# Fitting a helical minibinder to an HxlR family regulator

This site asks a binder to deal with several kinds of chemistry at once: aromatic and aliphatic side chains, exposed backbone around glycines, and a helix rich in acidic residues. The target is a DNA-binding HxlR family transcriptional regulator from Actinomycetes, and the binder is a 91-residue minibinder. All structures and binding changes here are computed predictions, not experimental observations.

Target sequence: MDRDEFVADCRVRAVTDLFAHTWDPVVLFTLSAGPHRRRELRDAIGGISDKVLTQALHRLLSSGLIDRRAHAEAPPRVVYALTGLGQSLVDGPISALGRWAEEHGDELLDAQERKDPFDPRGEAVDPLTIS

Starting binder: MSKEELIEEYEKMKELAEEIQELLEELDPEEAEPYQLYFTMFMIYQTAFGEAVKKIDELSDEEIEEALRKIRSVIRRMERIIRRIKKRLSQ

In silico complex, binder last:
Amino acid sequence: MDRDEFVADCRVRAVTDLFAHTWDPVVLFTLSAGPHRRRELRDAIGGISDKVLTQALHRLLSSGLIDRRAHAEAPPRVVYALTGLGQSLVDGPISALGRWAEEHGDELLDAQERKDPFDPRGEAVDPLTIS
Amino acid sequence: MSKEELIEEYEKMKELAEEIQELLEELDPEEAEPYQLYFTMFMIYQTAFGEAVKKIDELSDEEIEEALRKIRSVIRRMERIIRRIKKRLSQ
């Protein structure tokens, strides 16, 4: 196994960590329509709290997926926008996941329903009772 | 007409998304975890359909009919997820 294969595995995990946060992909997708002020994001993403939006913006800024742009006005106008890297995530993995979910979402739900809803394979439960 | 139908389905989608969010908050975090990706995708769809509704007068009849097929499919999945969570909460 060479270093390139190992590095690729680490990069795969970095992308999947984006989806560990419910709202981060939603914020990215919303910004693909163009730059937004914080209030505009809050309004466009119905259901997101101010606290959760702040945390999502912080993570996305820290990861280089969005930029914060301040325009010198009175009062100052601040907008959030995708970086080129952020745009590539929307155009690539997020779009691909959307297409896959459109095609296979019911199939995935069917497969999950066939699993024992009382026994998600936790350590404390007998694995032989599933049908 | 078809435009009115798309707007009605979008409003229904928003109501269902609010219901899913409330239901997920009632589940223990471990029980809610399998549903989180579905909810993320529903919110992405909601954002996309919101943009389409904002530009509804710019959409062709064919685009509106395609949007109707897609939003109805997503709504069916949302309703299915709601039923699963409610069943879990009743146990």

Mutations are always in the binder. Each round is compared with the baseline, meaning the best design so far.

## Round 1: Q21H/T40H

With Q21H/T40H, binding is predicted to be severely compromised. In the baseline, Q21 hydrogen bonds to the backbone of target G47, while T40 bonds to the backbone of target T22 and rests against P25. The mutant cannot be placed reliably on the target. Histidine may fit these backbone contacts poorly, but neither mutation can be blamed alone.

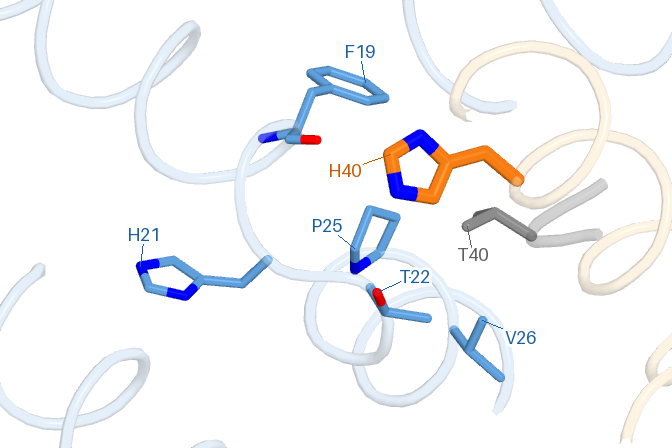
T40H near target F19, H21, T22, P25 and V26, with the old side chain gray, the new one orange and target residues blue. The close-ups each come from a single predicted structure, whose polar contacts are dashed; the text follows the consensus of the predictions, so the two can differ.

## Round 2: M43F

M43F makes the binder less potent in the prediction. Methionine lies against target W23 and V26, and phenylalanine keeps both while adding T22. Contacts also appear elsewhere, so the contact pattern does not explain the decline. M43 stays.

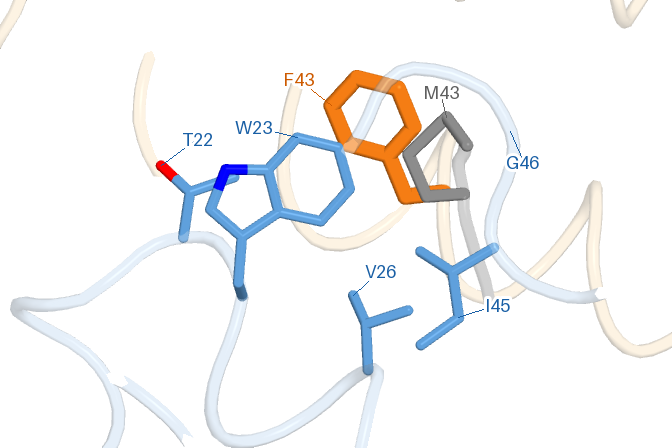
M43F beside target T22, W23, V26, I45 and G46.

## Round 3: R80Y/R88L

R80Y/R88L is expected to disfavor complex formation. Binder R80 forms salt bridges with target D106, D110 and E113, whereas tyrosine only packs against L109, Q112 and E113. Binder Y38 also loses packing, and position 88 has no stable contact either way. Lost charge pairing is a plausible cause, even though binder R76 and R83 pick up salt bridges.

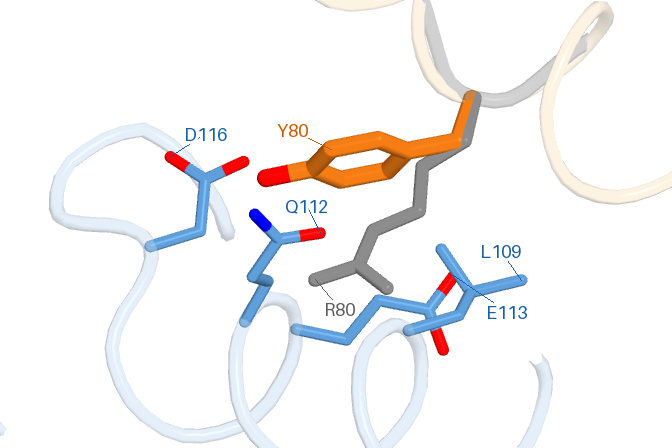
R80Y, with the old binder overlaid on the new pose, near target L109, Q112, E113 and D116.

## Round 4: Q21I/R80H

As a result of Q21I/R80H, predicted affinity falls sharply, and no trustworthy pose emerges. Isoleucine cannot make glutamine's side-chain hydrogen bond to target G47, and a short, mostly neutral histidine is a poor substitute for arginine among carboxylates. Either loss could contribute.

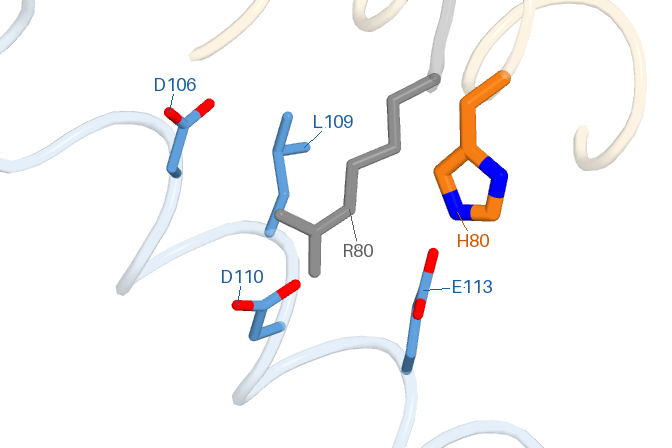
R80H among target D106, L109, D110 and E113.

## Round 5: R84K/R88H

If R84K/R88H is made, modelled binding suffers. Binder R84 lies along target E113 and forms a salt bridge with it, but lysine only grazes L109 and E113. Position 88 again has no lasting contact. This suggests that arginine's reach matters as well as its charge, though R84K is not tested alone.

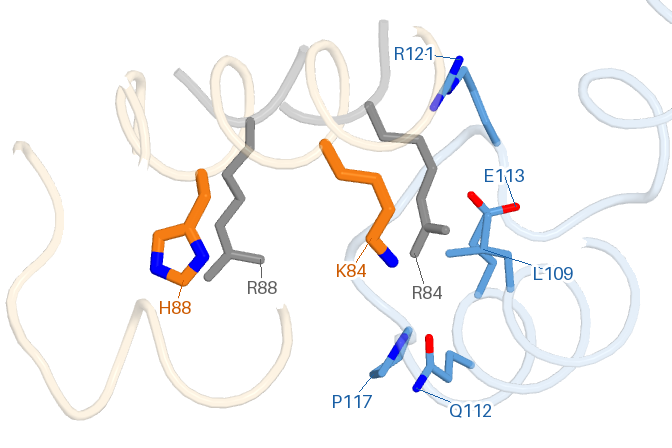
R84K/R88H with target L109, Q112, E113, P117 and R121.

## Round 6: M43I/A48V

M43I/A48V is predicted to leave the binder far less potent. Position 43 still meets target W23 and V26, and position 48 still meets F29, but binder T47 loses target F29 and binder R84 shifts its packing. The β-branched replacements may sit awkwardly in helix 2; the contacts alone hardly account for so large a drop.

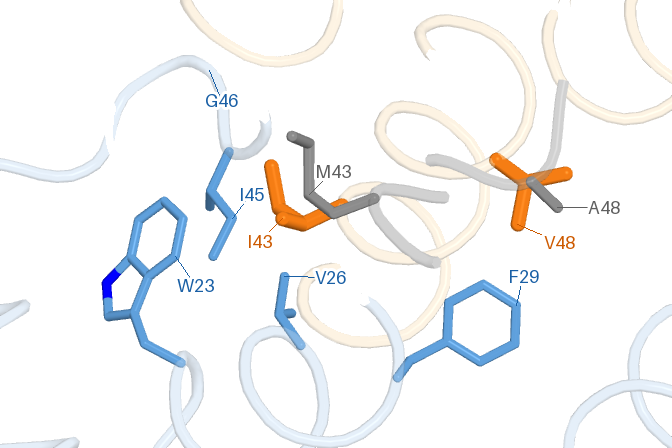
M43I/A48V against target W23, V26, F29, I45 and G46.

## Round 7: L37P/I44V

L37P/I44V strongly disfavors the modelled complex. Shortening binder I44 keeps target V26 and F29 but gives up P25. Binder L37's faint contacts with target F19 and L97 vanish, and binder M41 loses L97 too. Proline probably disturbs helix 2, an effect that cannot be separated from the smaller side chain at 44.

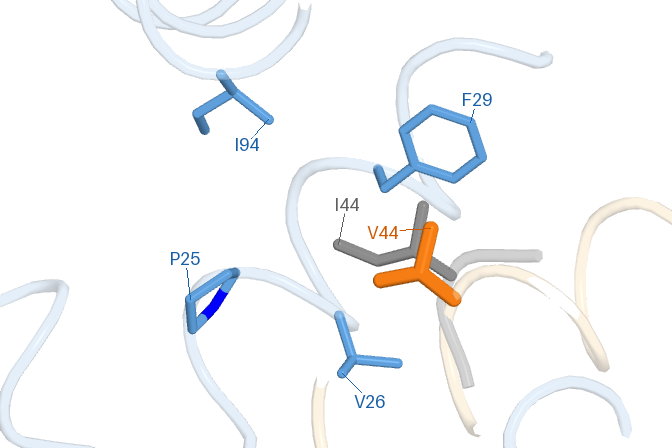
I44V near target P25, V26, F29 and I94.

## Round 8: K70S

With K70S, computed affinity decreases. Lysine runs alongside target E102 and pairs with its charge, while serine scarcely reaches it. As a single mutation, this points to a useful role for the long, positive side chain.

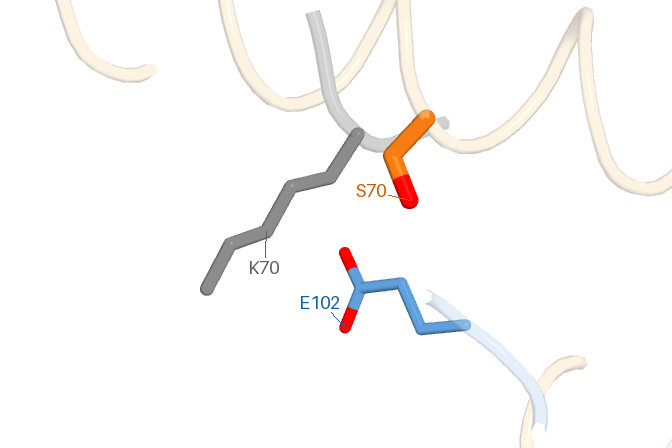
K70S opposite target E102.

## Round 9: F39R/R77V

Making F39R/R77V is expected to compromise binding badly. Binder F39 covers target T22 and W23. Binder R77 hydrogen bonds to the backbone of target A101 and E102, lies over G105 and L109, and pairs with D106. The mutant has no dependable pose, so charge beside W23 and too little bulk at 77 are only candidate explanations.

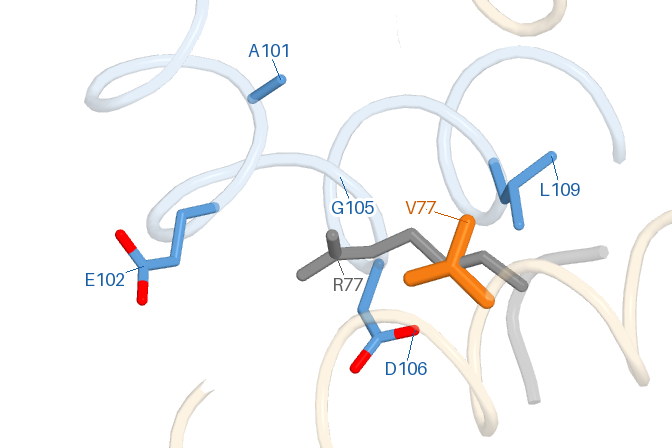
R77V near target A101, E102, G105, D106 and L109.

## Round 10: T47V/R77F

T47V/R77F renders the binder far more potent in the prediction. Valine replaces threonine's hydroxyl with a methyl, keeping target F29 and T30 and adding I45. Phenylalanine gives up arginine's polar bonds and lies over target G105, D106 and L109.

Glycine's missing side chain plausibly leaves a shelf for a flat ring, while valine suits its largely nonpolar surroundings. The credit cannot be divided, and both mutations enter the baseline.

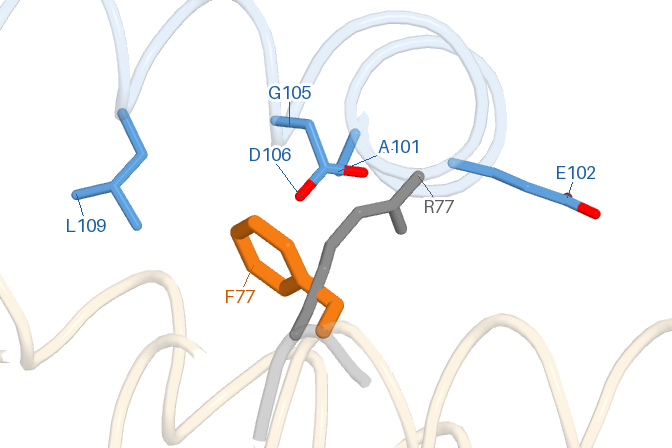
R77F near target A101, E102, G105, D106 and L109.

## Round 11: Q21F

Q21F is predicted to disfavor complex formation. The hydrogen bond to the backbone of target G47 disappears, and the ring merely brushes target W23. That seems too little packing to repay the lost bond, so Q21 stays.

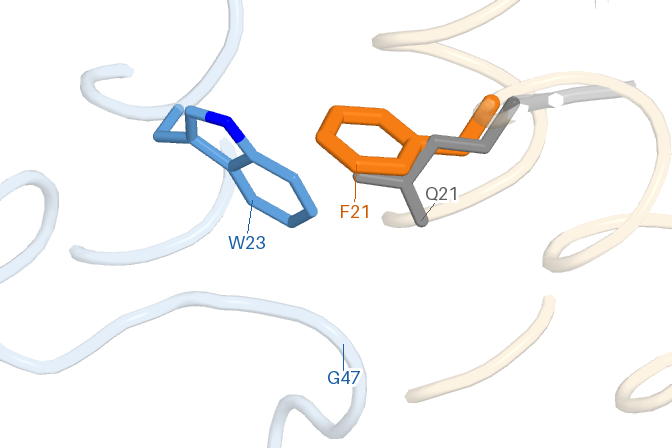
Q21F with target W23 and G47.

## Round 12: Y45V

After Y45V, predicted affinity roughly holds. Tyrosine's hydrogen bond to the backbone of target G98 gives way to packing against G98 and E102, and binder S73 and V74 also reach E102. The gains and losses may cancel. The baseline keeps Y45.

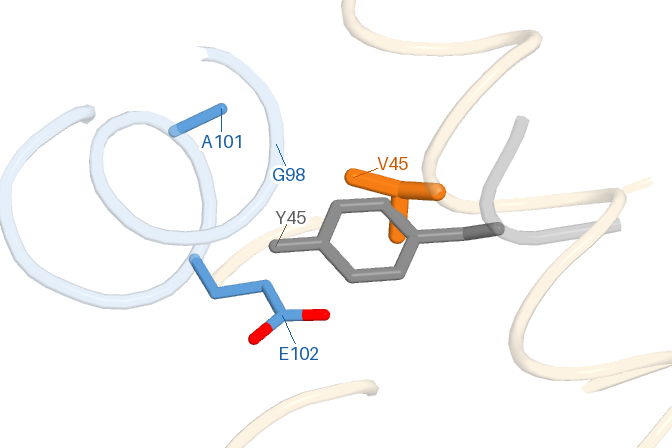
Y45V beside target G98, A101 and E102.

## Round 13: K70M

If K70M is made, binding is expected to weaken. Methionine is nearly as long as lysine, yet it cannot form the salt bridge and hardly contacts target E102. Together with K70S, this suggests that position 70 needs the charge.

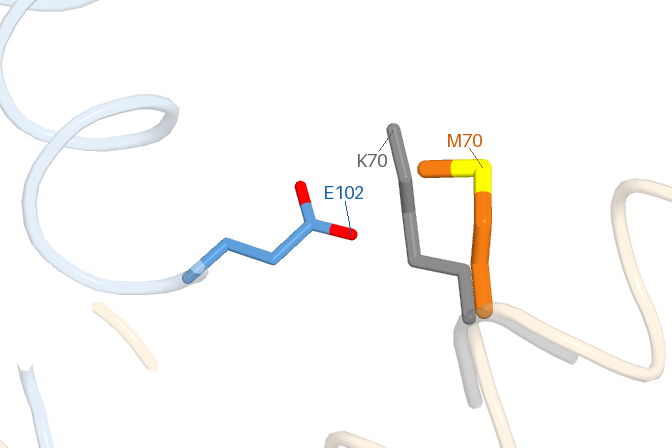
K70M opposite target E102.

## Round 14: I44V/R80A

I44V/R80A leaves the modelled binder much less potent. Valine again loses target P25. Alanine retains target L109 but drops the salt bridges to D106, D110 and E113, and neighboring helix 3 residues lose packing. New bridges from binder R76 and R83 apparently fail to compensate. Either mutation could dominate the loss.

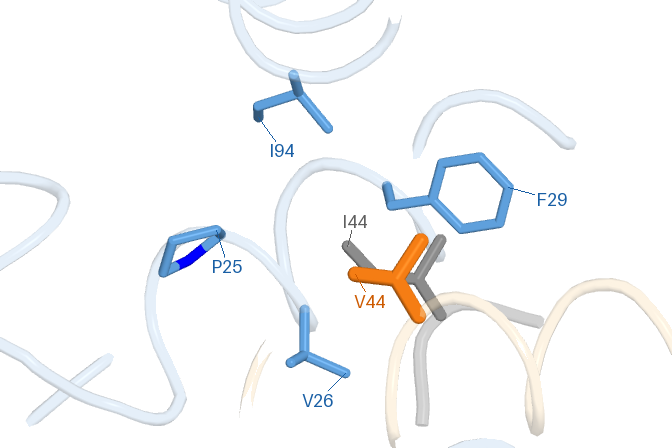
I44V with target P25, V26, F29 and I94.

## Round 15: Y38W/E51F

Y38W/E51F is computed to favor complex formation. Binder Y38 touches target L108 and hydrogen bonds to Q112, whereas tryptophan settles over A101 and G105. Binder E51 has no stable partner, but phenylalanine reaches target T30 and A33. Both rings cover small residues, which may bury more surface, and the pair is carried forward together.

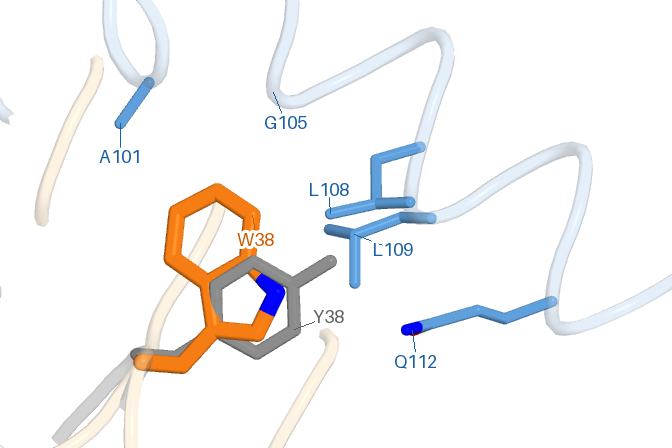
Y38W near target A101, G105, L108, L109 and Q112.

## Round 16: Q46K

As a result of Q46K, predicted affinity increases. Glutamine hydrogen bonds to the backbone of target I45, while lysine reaches the backbone of both I45 and G46. Its ammonium group probably suits the carbonyls exposed where that target helix ends. Q46K is kept.

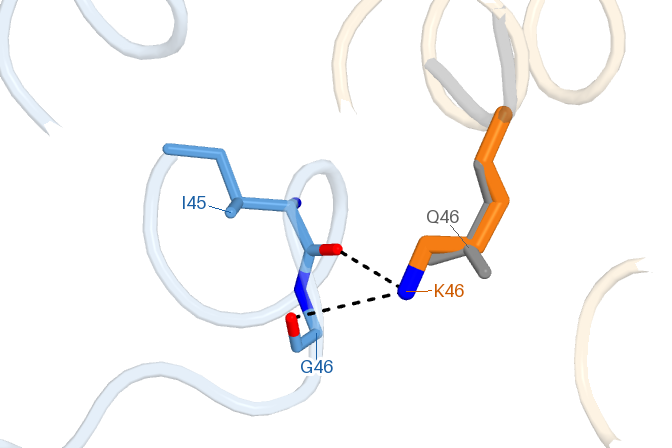
Q46K beside target I45 and G46.

## What the predictions favor

The best design carries Y38W/Q46K/T47V/E51F/R77F and is predicted to bind far better than the start.

Final sequence: MSKEELIEEYEKMKELAEEIQELLEELDPEEAEPYQLWFTMFMIYKVAFGFAVKKIDELSDEEIEEALRKIRSVIRFMERIIRRIKKRLSQ

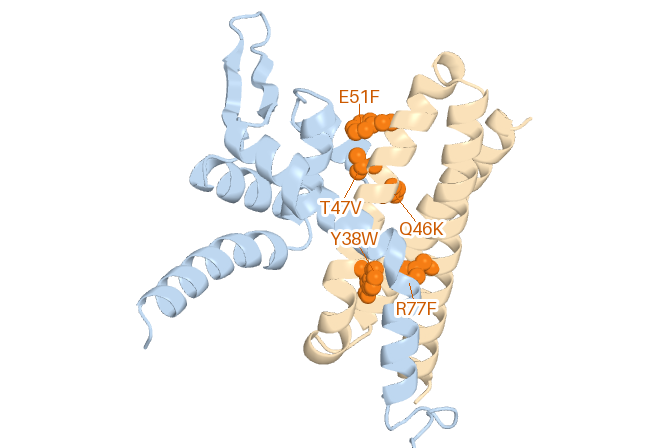
The whole final complex, with the target pale blue, the binder pale orange and side chains that differ from the start as orange spheres.

The predictions favor a nonpolar face on binder helix 2, where F39, M43, I44, V47 and A48 cover target W23, P25, V26, F29 and I45. They also favor aromatics at binder 38, 51 and 77, lying over small target residues such as A33, A101 and G105, although these rings arrive only in paired mutations.

The favored polar residues have definite partners. Binder Q21, T40 and K46 hydrogen bond to target backbone, and binder K70 pairs with target E102. Long arginines at binder 80 and 84 meet the target's acidic stretch from D106 to E113. Binder position 45 accepts either tyrosine or valine.

The predictions argue against removing the charge at 70 or placing phenylalanine at 21 or 43. With less certainty, because the evidence comes from pairs, they also argue against neutralizing 80, shortening 44 or 84, putting charge at 39, combining I43 with V48, or introducing proline into helix 2.